Edits to a minibinder against the phosphatase KdsC

An isoleucine on a target helix, ringed by hydrophobic binder side chains, marks this site on 3-deoxy-D-manno-octulosonate 8-phosphate phosphatase KdsC from Pseudomonadota. The binder is a 68-residue miniprotein. All structures and effects on binding described here are computed, not measured.

Target sequence: MTTAQNRAAHIRLLVLDVDGVLTDGRIYYGNNGEELKAFNIKDGLGIKLLQGAGVSVAIITGRQSEIVARRARELGITEVIQGREDKRQALLELCQGSELTVQDCAYMGDDLPDLGAIIAAGLGMTVADGSAAVREAADWVSSLNGGCGAVREACEFILSARDEWSSVAAGYAL

Starting binder sequence: MPSDFQDLSPRELSALLSANAYARERGFKFFTRAGVAASREYAEENPEQREDVLALLDRFEREGFLYQ

The two are predicted to dock like this:
């Protein structure tokens, strides 16, 4: 078992950045003040499967967005921290409130604001198109880009490392 | 800005990434006792980054990051 697999087997909480992780990092503006985000539906199922196996999911994002709040509600994600660029500190605060240590957490980010959290987390995770610094620092790098299934891949990696992927998949074999 | 490493100069970032890689190659997370020990070993073996690595470890100790 690799070091990343060993760390993933003990994860109790997956913490996700949004832009560049759940999305492809594009920002869509309309001329009337509209903003849009595009999420990947396969990531959504991955998150639900992970929660069904008893691993909680949380979001920490530097931006403020009702779109993110809506997506989190759809996925049953109750811990959503917005407006925080200090990702490592926000992660530590989340752990204190949850009776977890940072070693119980996986953190998935894509750029320099995520670097401290990636280094600190028990399992530091990033996406294939993440910045060079976070790809170098992470314990695990996806083969898929952000917004293109990278989070689904991370969820499957954690489930497989916990030896729970087969039982989860069996629930969908009808 | 807070202690999220966004205030690191290019030299400081390079030192952080190198020491972290050295610790991780040995199976350790950077902010653990083993990771700190490995990072100090890296500093002793790499004179050009020694001061930067040691200063980062001192900073992280003051900020309560170490031994997680």
């Amino acid at each position: 078992m690799t070091t990343a697999q060993n760390r993933a087997a003990h994860i109790r909480l997956l913490v996700l950045d949004v832009d560049g992780v759940l999305t492809d990092g594009r920002i869509y503006y309309g001329n009337n003040g509209e903003e849009l985000k595009a999420f990947n539906i396969k990531d959504g199922l991955g998150i639900k499967l992970l929660q069904g196996a008893g691993v909680s999911v949380a979001i920490i994002t530097g931006r403020q967005s009702e779109i993110v709040a809506r997506r989190a509600r759809e996925l049953g994600i109750t811990e959503v921290i917005q407006g925080r660029e200090d990702k490592r500190q926000a992660l530590l605060e989340l752990c204190q409130g949850s009776e977890l240590t940072v070693q119980d957490c996986a953190y998935m980010g894509d750029d320099l604001p995520d670097l401290g959290a990636i280094i600190a987390a028990g399992l530091g995770m990033t996406v294939a198109d993440g910045s060079a610094a976070v790809r170098e620092a992470a314990d695990w790098v996806s083969s898929l880009n952000g917004g293109c299934g990278a989070v689904r891949e991370a969820c499957e990696f954690i489930l497989s490392a916990r030896d729970e992927w087969s039982s989860v998949a069996a629930g969908y074999a009808l | 800005m807070p202690s999220d490493f966004q205030d690191l100069s290019p030299r400081e970032l390079s030192a952080l990434l190198s020491a972290n890689a050295y610790a991780r190659e040995r199976g350790f997370k950077f902010f653990t006792r083993a990771g700190v020990a490995a990072s100090r070993e890296y500093a002793e073996e790499n004179p050009e980054q020694r001061e930067d690595v040691l200063a980062l470890l001192d900073r992280f100790e003051r900020e309560g990051f170490l031994y997680q």

That isoleucine, target I119, initially meets binder L16, F30 and F31. Target R88 lies against binder D4 and F65, while target D139 forms salt bridges with binder R24 and K29. Each mutant is built on and compared with the template, the best design up to that point.

F28Y adds a hydroxyl to a binder loop residue that only grazes target R7. Predicted binding is unchanged. The tyrosine grazes R7 too, and probably lies too far out for its hydroxyl to matter. The template stays.

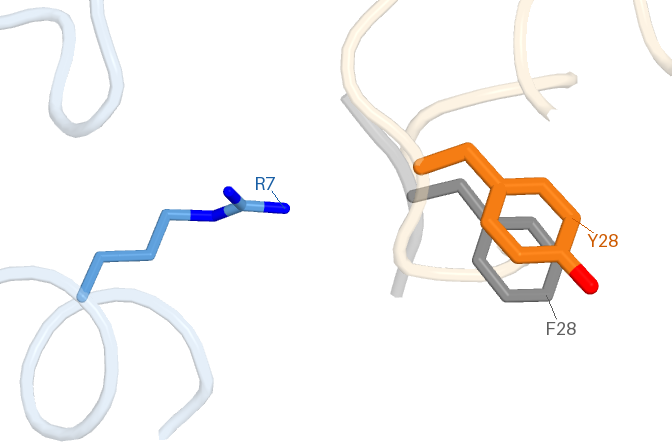
F28Y beside target R7, with the old side chain gray, the new one orange and target residues blue. In every panel, a dashed line is a polar contact in that particular model; a bond that most other predictions lack is treated as absent in the text.

D4Q/L17W/F31W alters three binder contacts: D4 with target D86, R88 and the K87 and R88 backbone, L17 with target A133 and E136, and F31 with target I119 and A120. Predicted binding is greatly reduced. The mutant has no reliable pose and is dropped. Lost charge or bulky tryptophans could be responsible, but the effects cannot be separated.

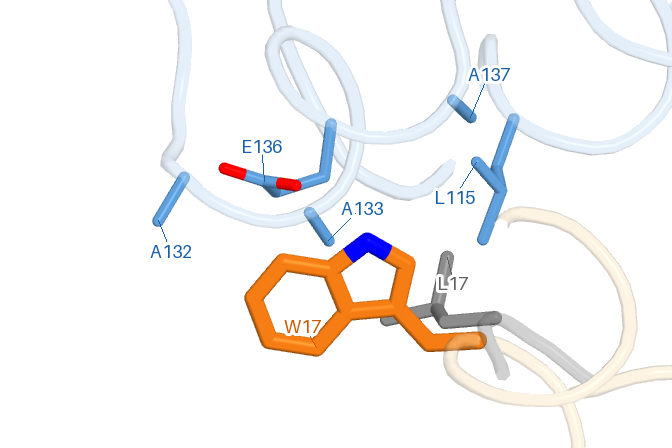
L17W with target L115, A133, E136 and A137.

F5L replaces a binder loop ring that rests on target G116. The edit leaves predicted binding essentially unchanged. Leucine also covers the glycine, which suggests that a nonpolar side chain need not be aromatic to serve here. The template keeps F5.

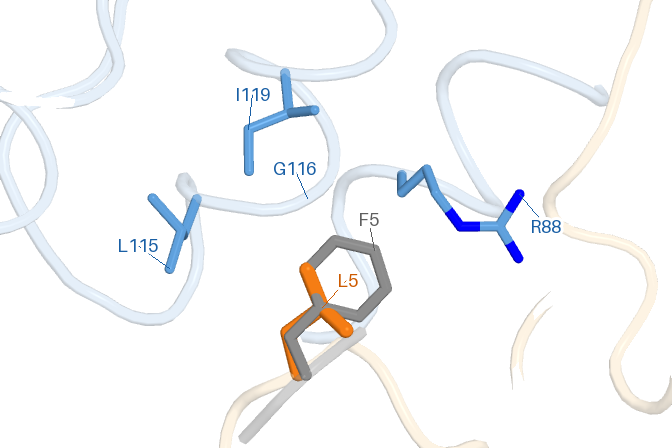
F5L with target L115, G116 and I119.

In Q6S/P10D/F31D, binder Q6 originally lies on target P113 and hydrogen-bonds to the target E85 backbone, P10 has no steady contact, and F31 covers target I119 and A120. Predicted binding is sharply reduced, and the edits are discarded. No dependable pose emerges. A carboxylate on a nonpolar patch is a plausible cause, though it is not tested alone.

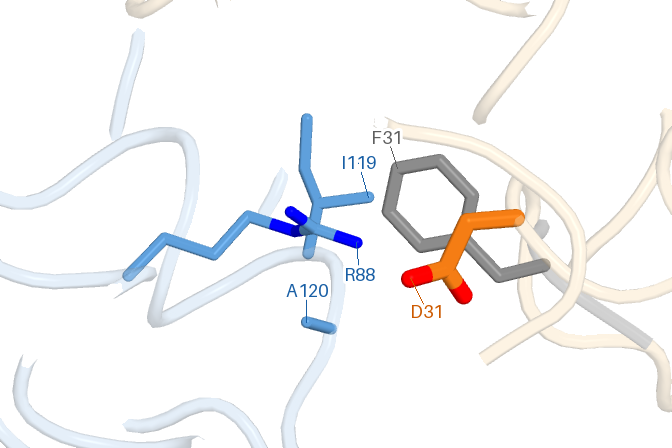
F31D with target R88, I119 and A120.

F31Y by itself adds a hydroxyl to the binder ring on target I119 and A120. Predicted binding is reduced. Tyrosine keeps these contacts and also reaches target R88, so lost packing is not the explanation. The patch may accommodate a polar group poorly, and F31 stays.

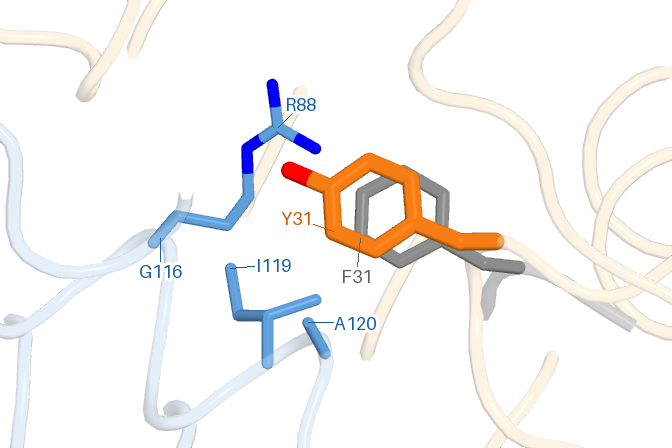
F31Y with target R88, G116, I119 and A120.

M1S changes the binder's first residue, which has no steady target contact. Predicted binding is improved, and this mutant becomes the template. Serine makes no steady contact either, and binder K29 loses its hydrogen bond to the target I118 backbone. The contacts do not explain the gain.

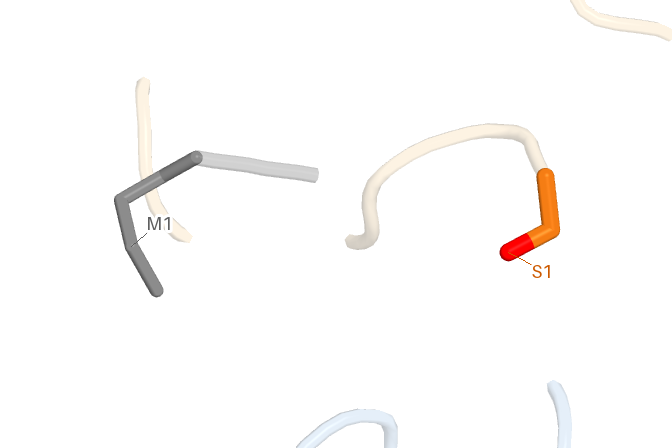
M1S, with the old binder laid onto the new pose and no target residue close enough to draw.

R24H edits an arginine in the binder's first helix that, in this template, hydrogen-bonds to the backbone of target E136 and A137 and pairs with target D139. The result is reduced predicted binding. Histidine hydrogen-bonds to D139, and binder D4 gains packing on target R88, but the salt bridge and backbone bonds disappear. The ring may fit this polar spot less well, and it is not kept.

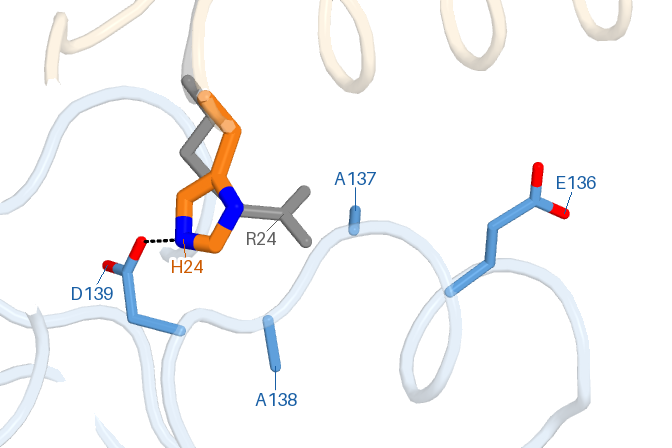
R24H with target E136, A137, A138 and D139.

R24L puts leucine in place of the same arginine, with its salt bridge and backbone bonds. Here predicted binding is greatly reduced. Leucine only brushes target A137 and D139, and a purely nonpolar group probably suits the nearby carboxylate and backbone oxygens poorly. R24 remains.

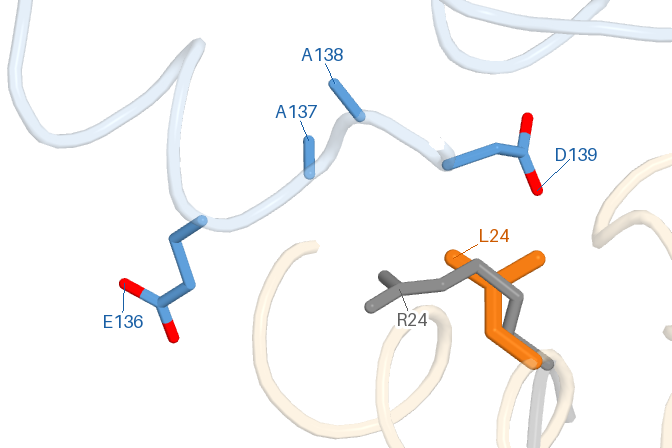
R24L with target E136, A137, A138 and D139.

F65L changes a binder loop residue that lies against target R88 and hydrogen-bonds to it through its own backbone. Predicted binding is about the same. Leucine preserves both interactions, so the ring appears dispensable. The template is not updated.

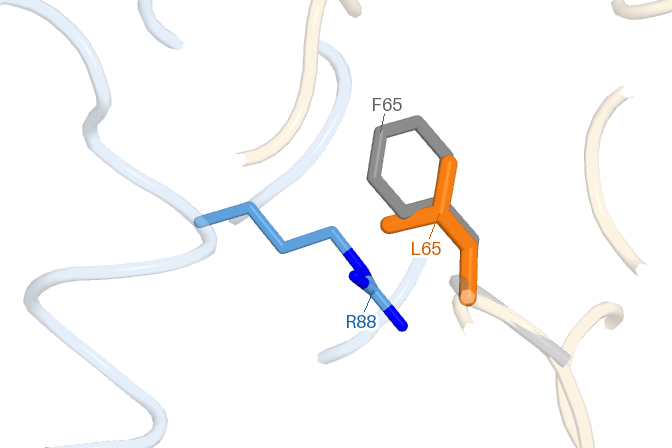
F65L beside target R88.

Q68W enlarges the binder's last residue, which hydrogen-bonds to target R88 and touches target V102. Predicted binding is reduced, and the edit is set aside. Tryptophan spreads over target R88, L92, V102 and A120 but loses the hydrogen bond. Despite the wider contact, this end of the binder may favor a smaller, polar residue.

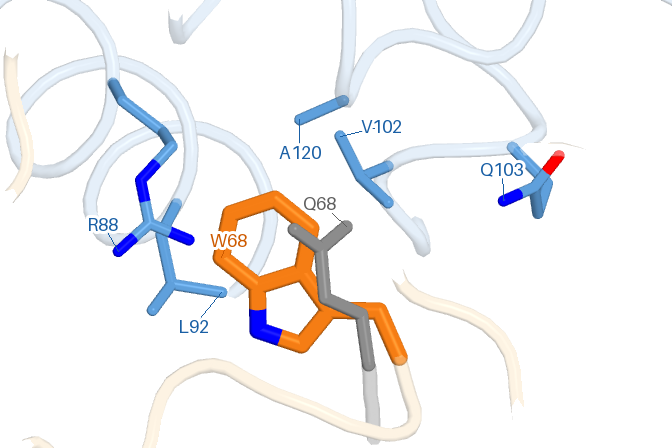
Q68W with target R88, L92, V102 and A120.

E44A removes a charge from the binder's second helix, at a position without steady target contact. Predicted binding is effectively unchanged. Alanine also stays clear of the target, which likely explains the neutral result. E44 is retained.

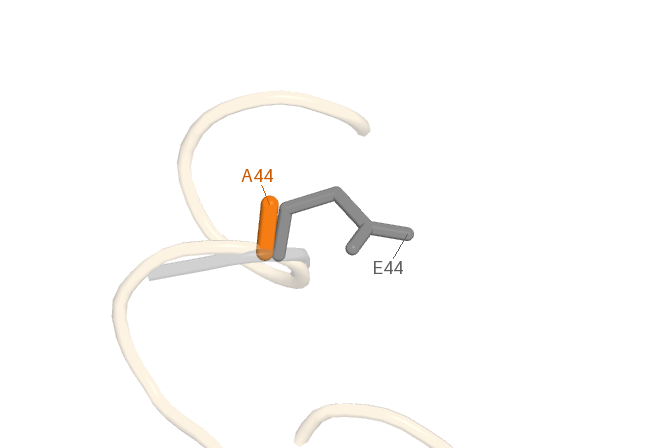
E44A, with no target residue close enough to draw.

F65Y adds a hydroxyl to the binder residue that meets target R88 with both ring and backbone. For this mutant, predicted binding is reduced. Tyrosine still lies on R88, but the backbone hydrogen bond is gone and binder F31 loses its own contact with R88. The hydroxyl may disturb local packing in a way leucine does not. F65 stays.

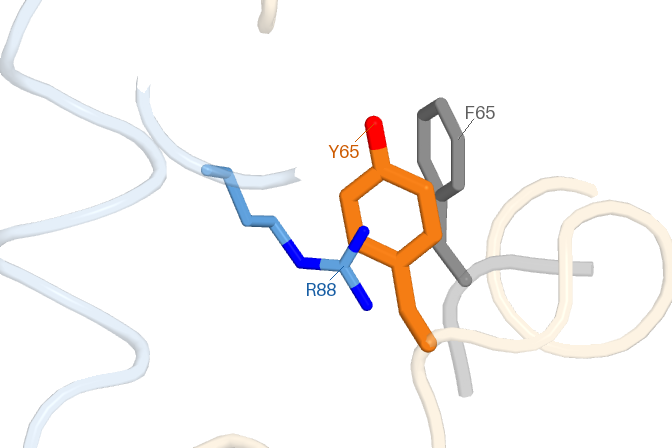
F65Y beside target R88.

R24T shortens the binder side chain that bonds to target E136, A137 and D139. Predicted binding is unchanged, as is the template. Threonine scarcely reaches D139. Elsewhere, binder F5 trades target L115 for R88, and binder Q68 gains target L92. The salt bridge thus seems dispensable. A small polar residue may be tolerated where histidine and leucine are not, or the shifted contacts may compensate.

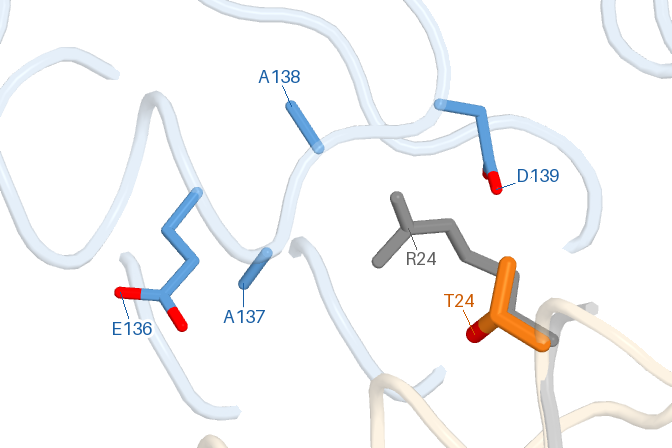
R24T with target E136, A137, A138 and D139.

D4A removes a binder carboxylate that in this template only lightly touches target D86, K87 and R88. Predicted binding is reduced. Alanine has no steady contact. Even a loosely placed negative charge probably benefits from the nearby lysine and arginine, and D4 is kept.

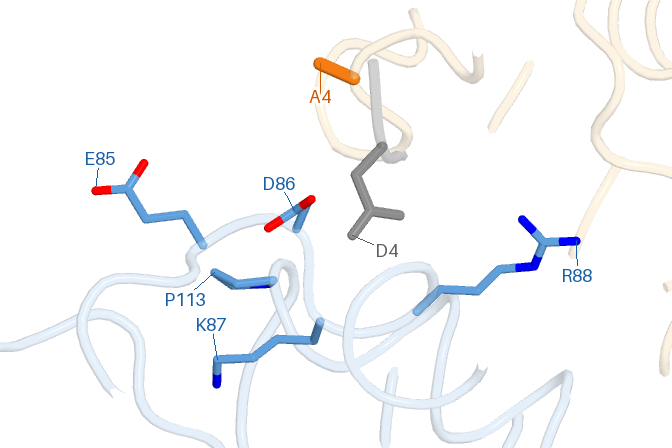
D4A with target D86, K87 and R88.

F30L replaces a binder loop ring that sits on target I119. Predicted binding is improved. Leucine still rests on I119, binder S3 gains contact with target P113, and binder D4 now lies against target R88 and forms a salt bridge with it, although binder F65 loses its backbone bond to R88. The smaller side chain may let the binder settle more favorably. The template now carries M1S/F30L.

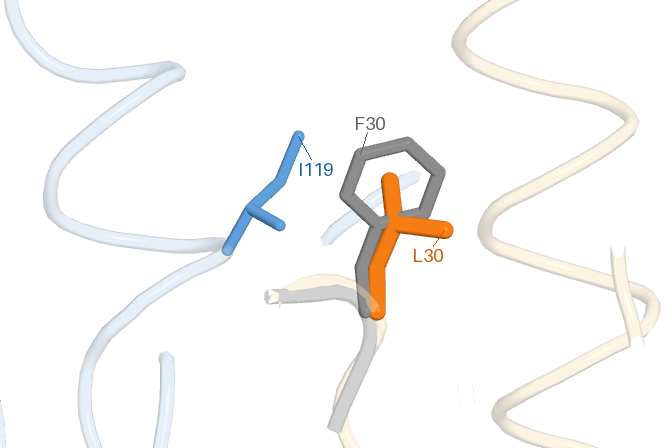
F30L beside target I119.

S1N/F5Q/N20I changes binder S1, now hydrogen-bonded to target D86, F5 on target G116, and N20, which touches target I119 and hydrogen-bonds to the target A137 backbone. Predicted binding is strongly reduced, and none of the edits is kept. The pose cannot be reliably placed. Glutamine makes a nonpolar contact polar and isoleucine cannot form the side-chain hydrogen bond, but neither can be singled out.

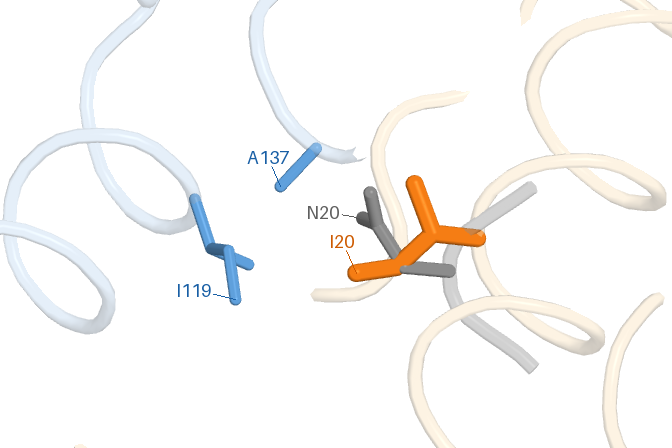
N20I with target I119 and A137.

S9D/Y67Q/Q68D edits binder S9 and Q68, which lack steady contacts in this template, and Y67, which lies on target V102, Q103 and A120 and hydrogen-bonds to the A120 backbone. Predicted binding is improved, and all three edits enter the template. Q67 keeps the V102 contact and the hydrogen bond, while neither aspartate touches the target steadily. The contacts do not account for the gain, and no single edit can be credited.

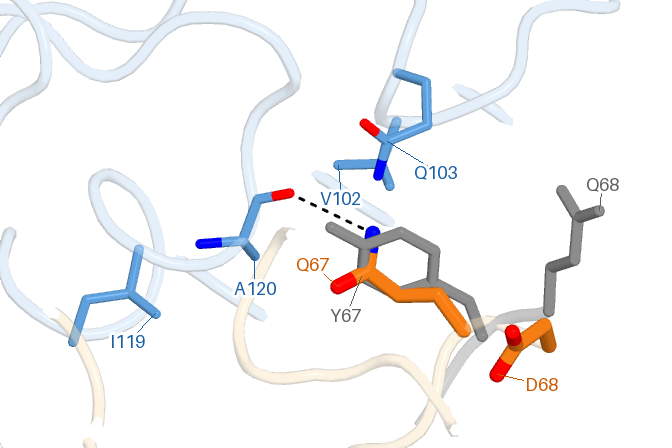
Y67Q and Q68D with target V102, Q103 and A120.

F5N places a small amide at the binder position covering target G116. Predicted binding is greatly reduced. Asparagine makes no steady contact. Binder Q67 gains packing on target A120, but binder S1, S3 and F31 lose target D86, P113 and R88, respectively. Since leucine is tolerated here, nonpolar bulk over the glycine probably anchors the binder's N-terminal loop. The template keeps F5.

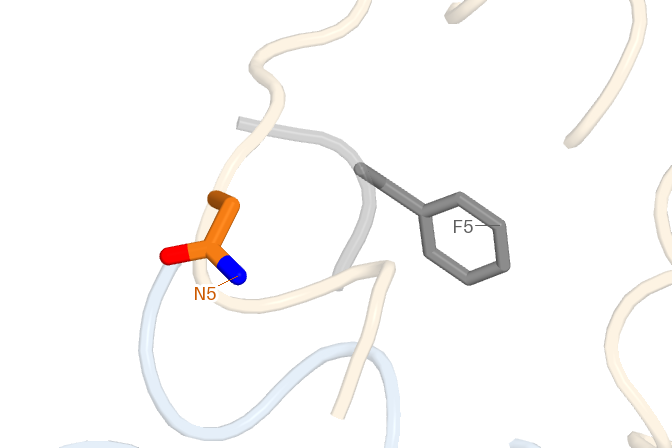
F5N, with the old binder laid onto the new pose and no target residue close enough to draw.

The best design overall carries M1S/S9D/F30L/Y67Q/Q68D. Its predicted binding is greatly improved over the start, and its interface is modelled with confidence.

Final binder sequence: SPSDFQDLDPRELSALLSANAYARERGFKLFTRAGVAASREYAEENPEQREDVLALLDRFEREGFLQD

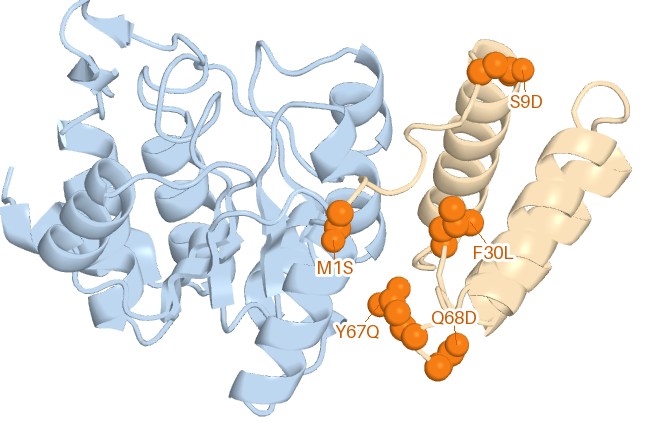
The final complex, with the target pale blue, the binder pale orange and side chains that differ from the start as orange spheres.

The predictions favor nonpolar cover over target G116, I119 and A120. Binder position 5 takes phenylalanine or leucine, position 30 favors leucine over phenylalanine, and position 31 favors phenylalanine over tyrosine. Binder L16 also covers I119, and L17 rests on target A133 and E136. Beside target R88, the predictions favor aspartate at binder position 4 and phenylalanine or leucine at 65.

Polar binder residues line the edges: N20 and R24 bond to the target backbone at E136 and A137, K29 to target D139 and the I119 and A121 backbone, and Q67 to the target A120 backbone. Of these, only position 24 is varied alone, and it accepts arginine or threonine. At binder position 1, serine is favored over methionine for reasons that remain unclear. The predictions argue against alanine at binder position 4, asparagine at 5, histidine and especially leucine at 24, tyrosine at 31 or 65, and tryptophan at 68.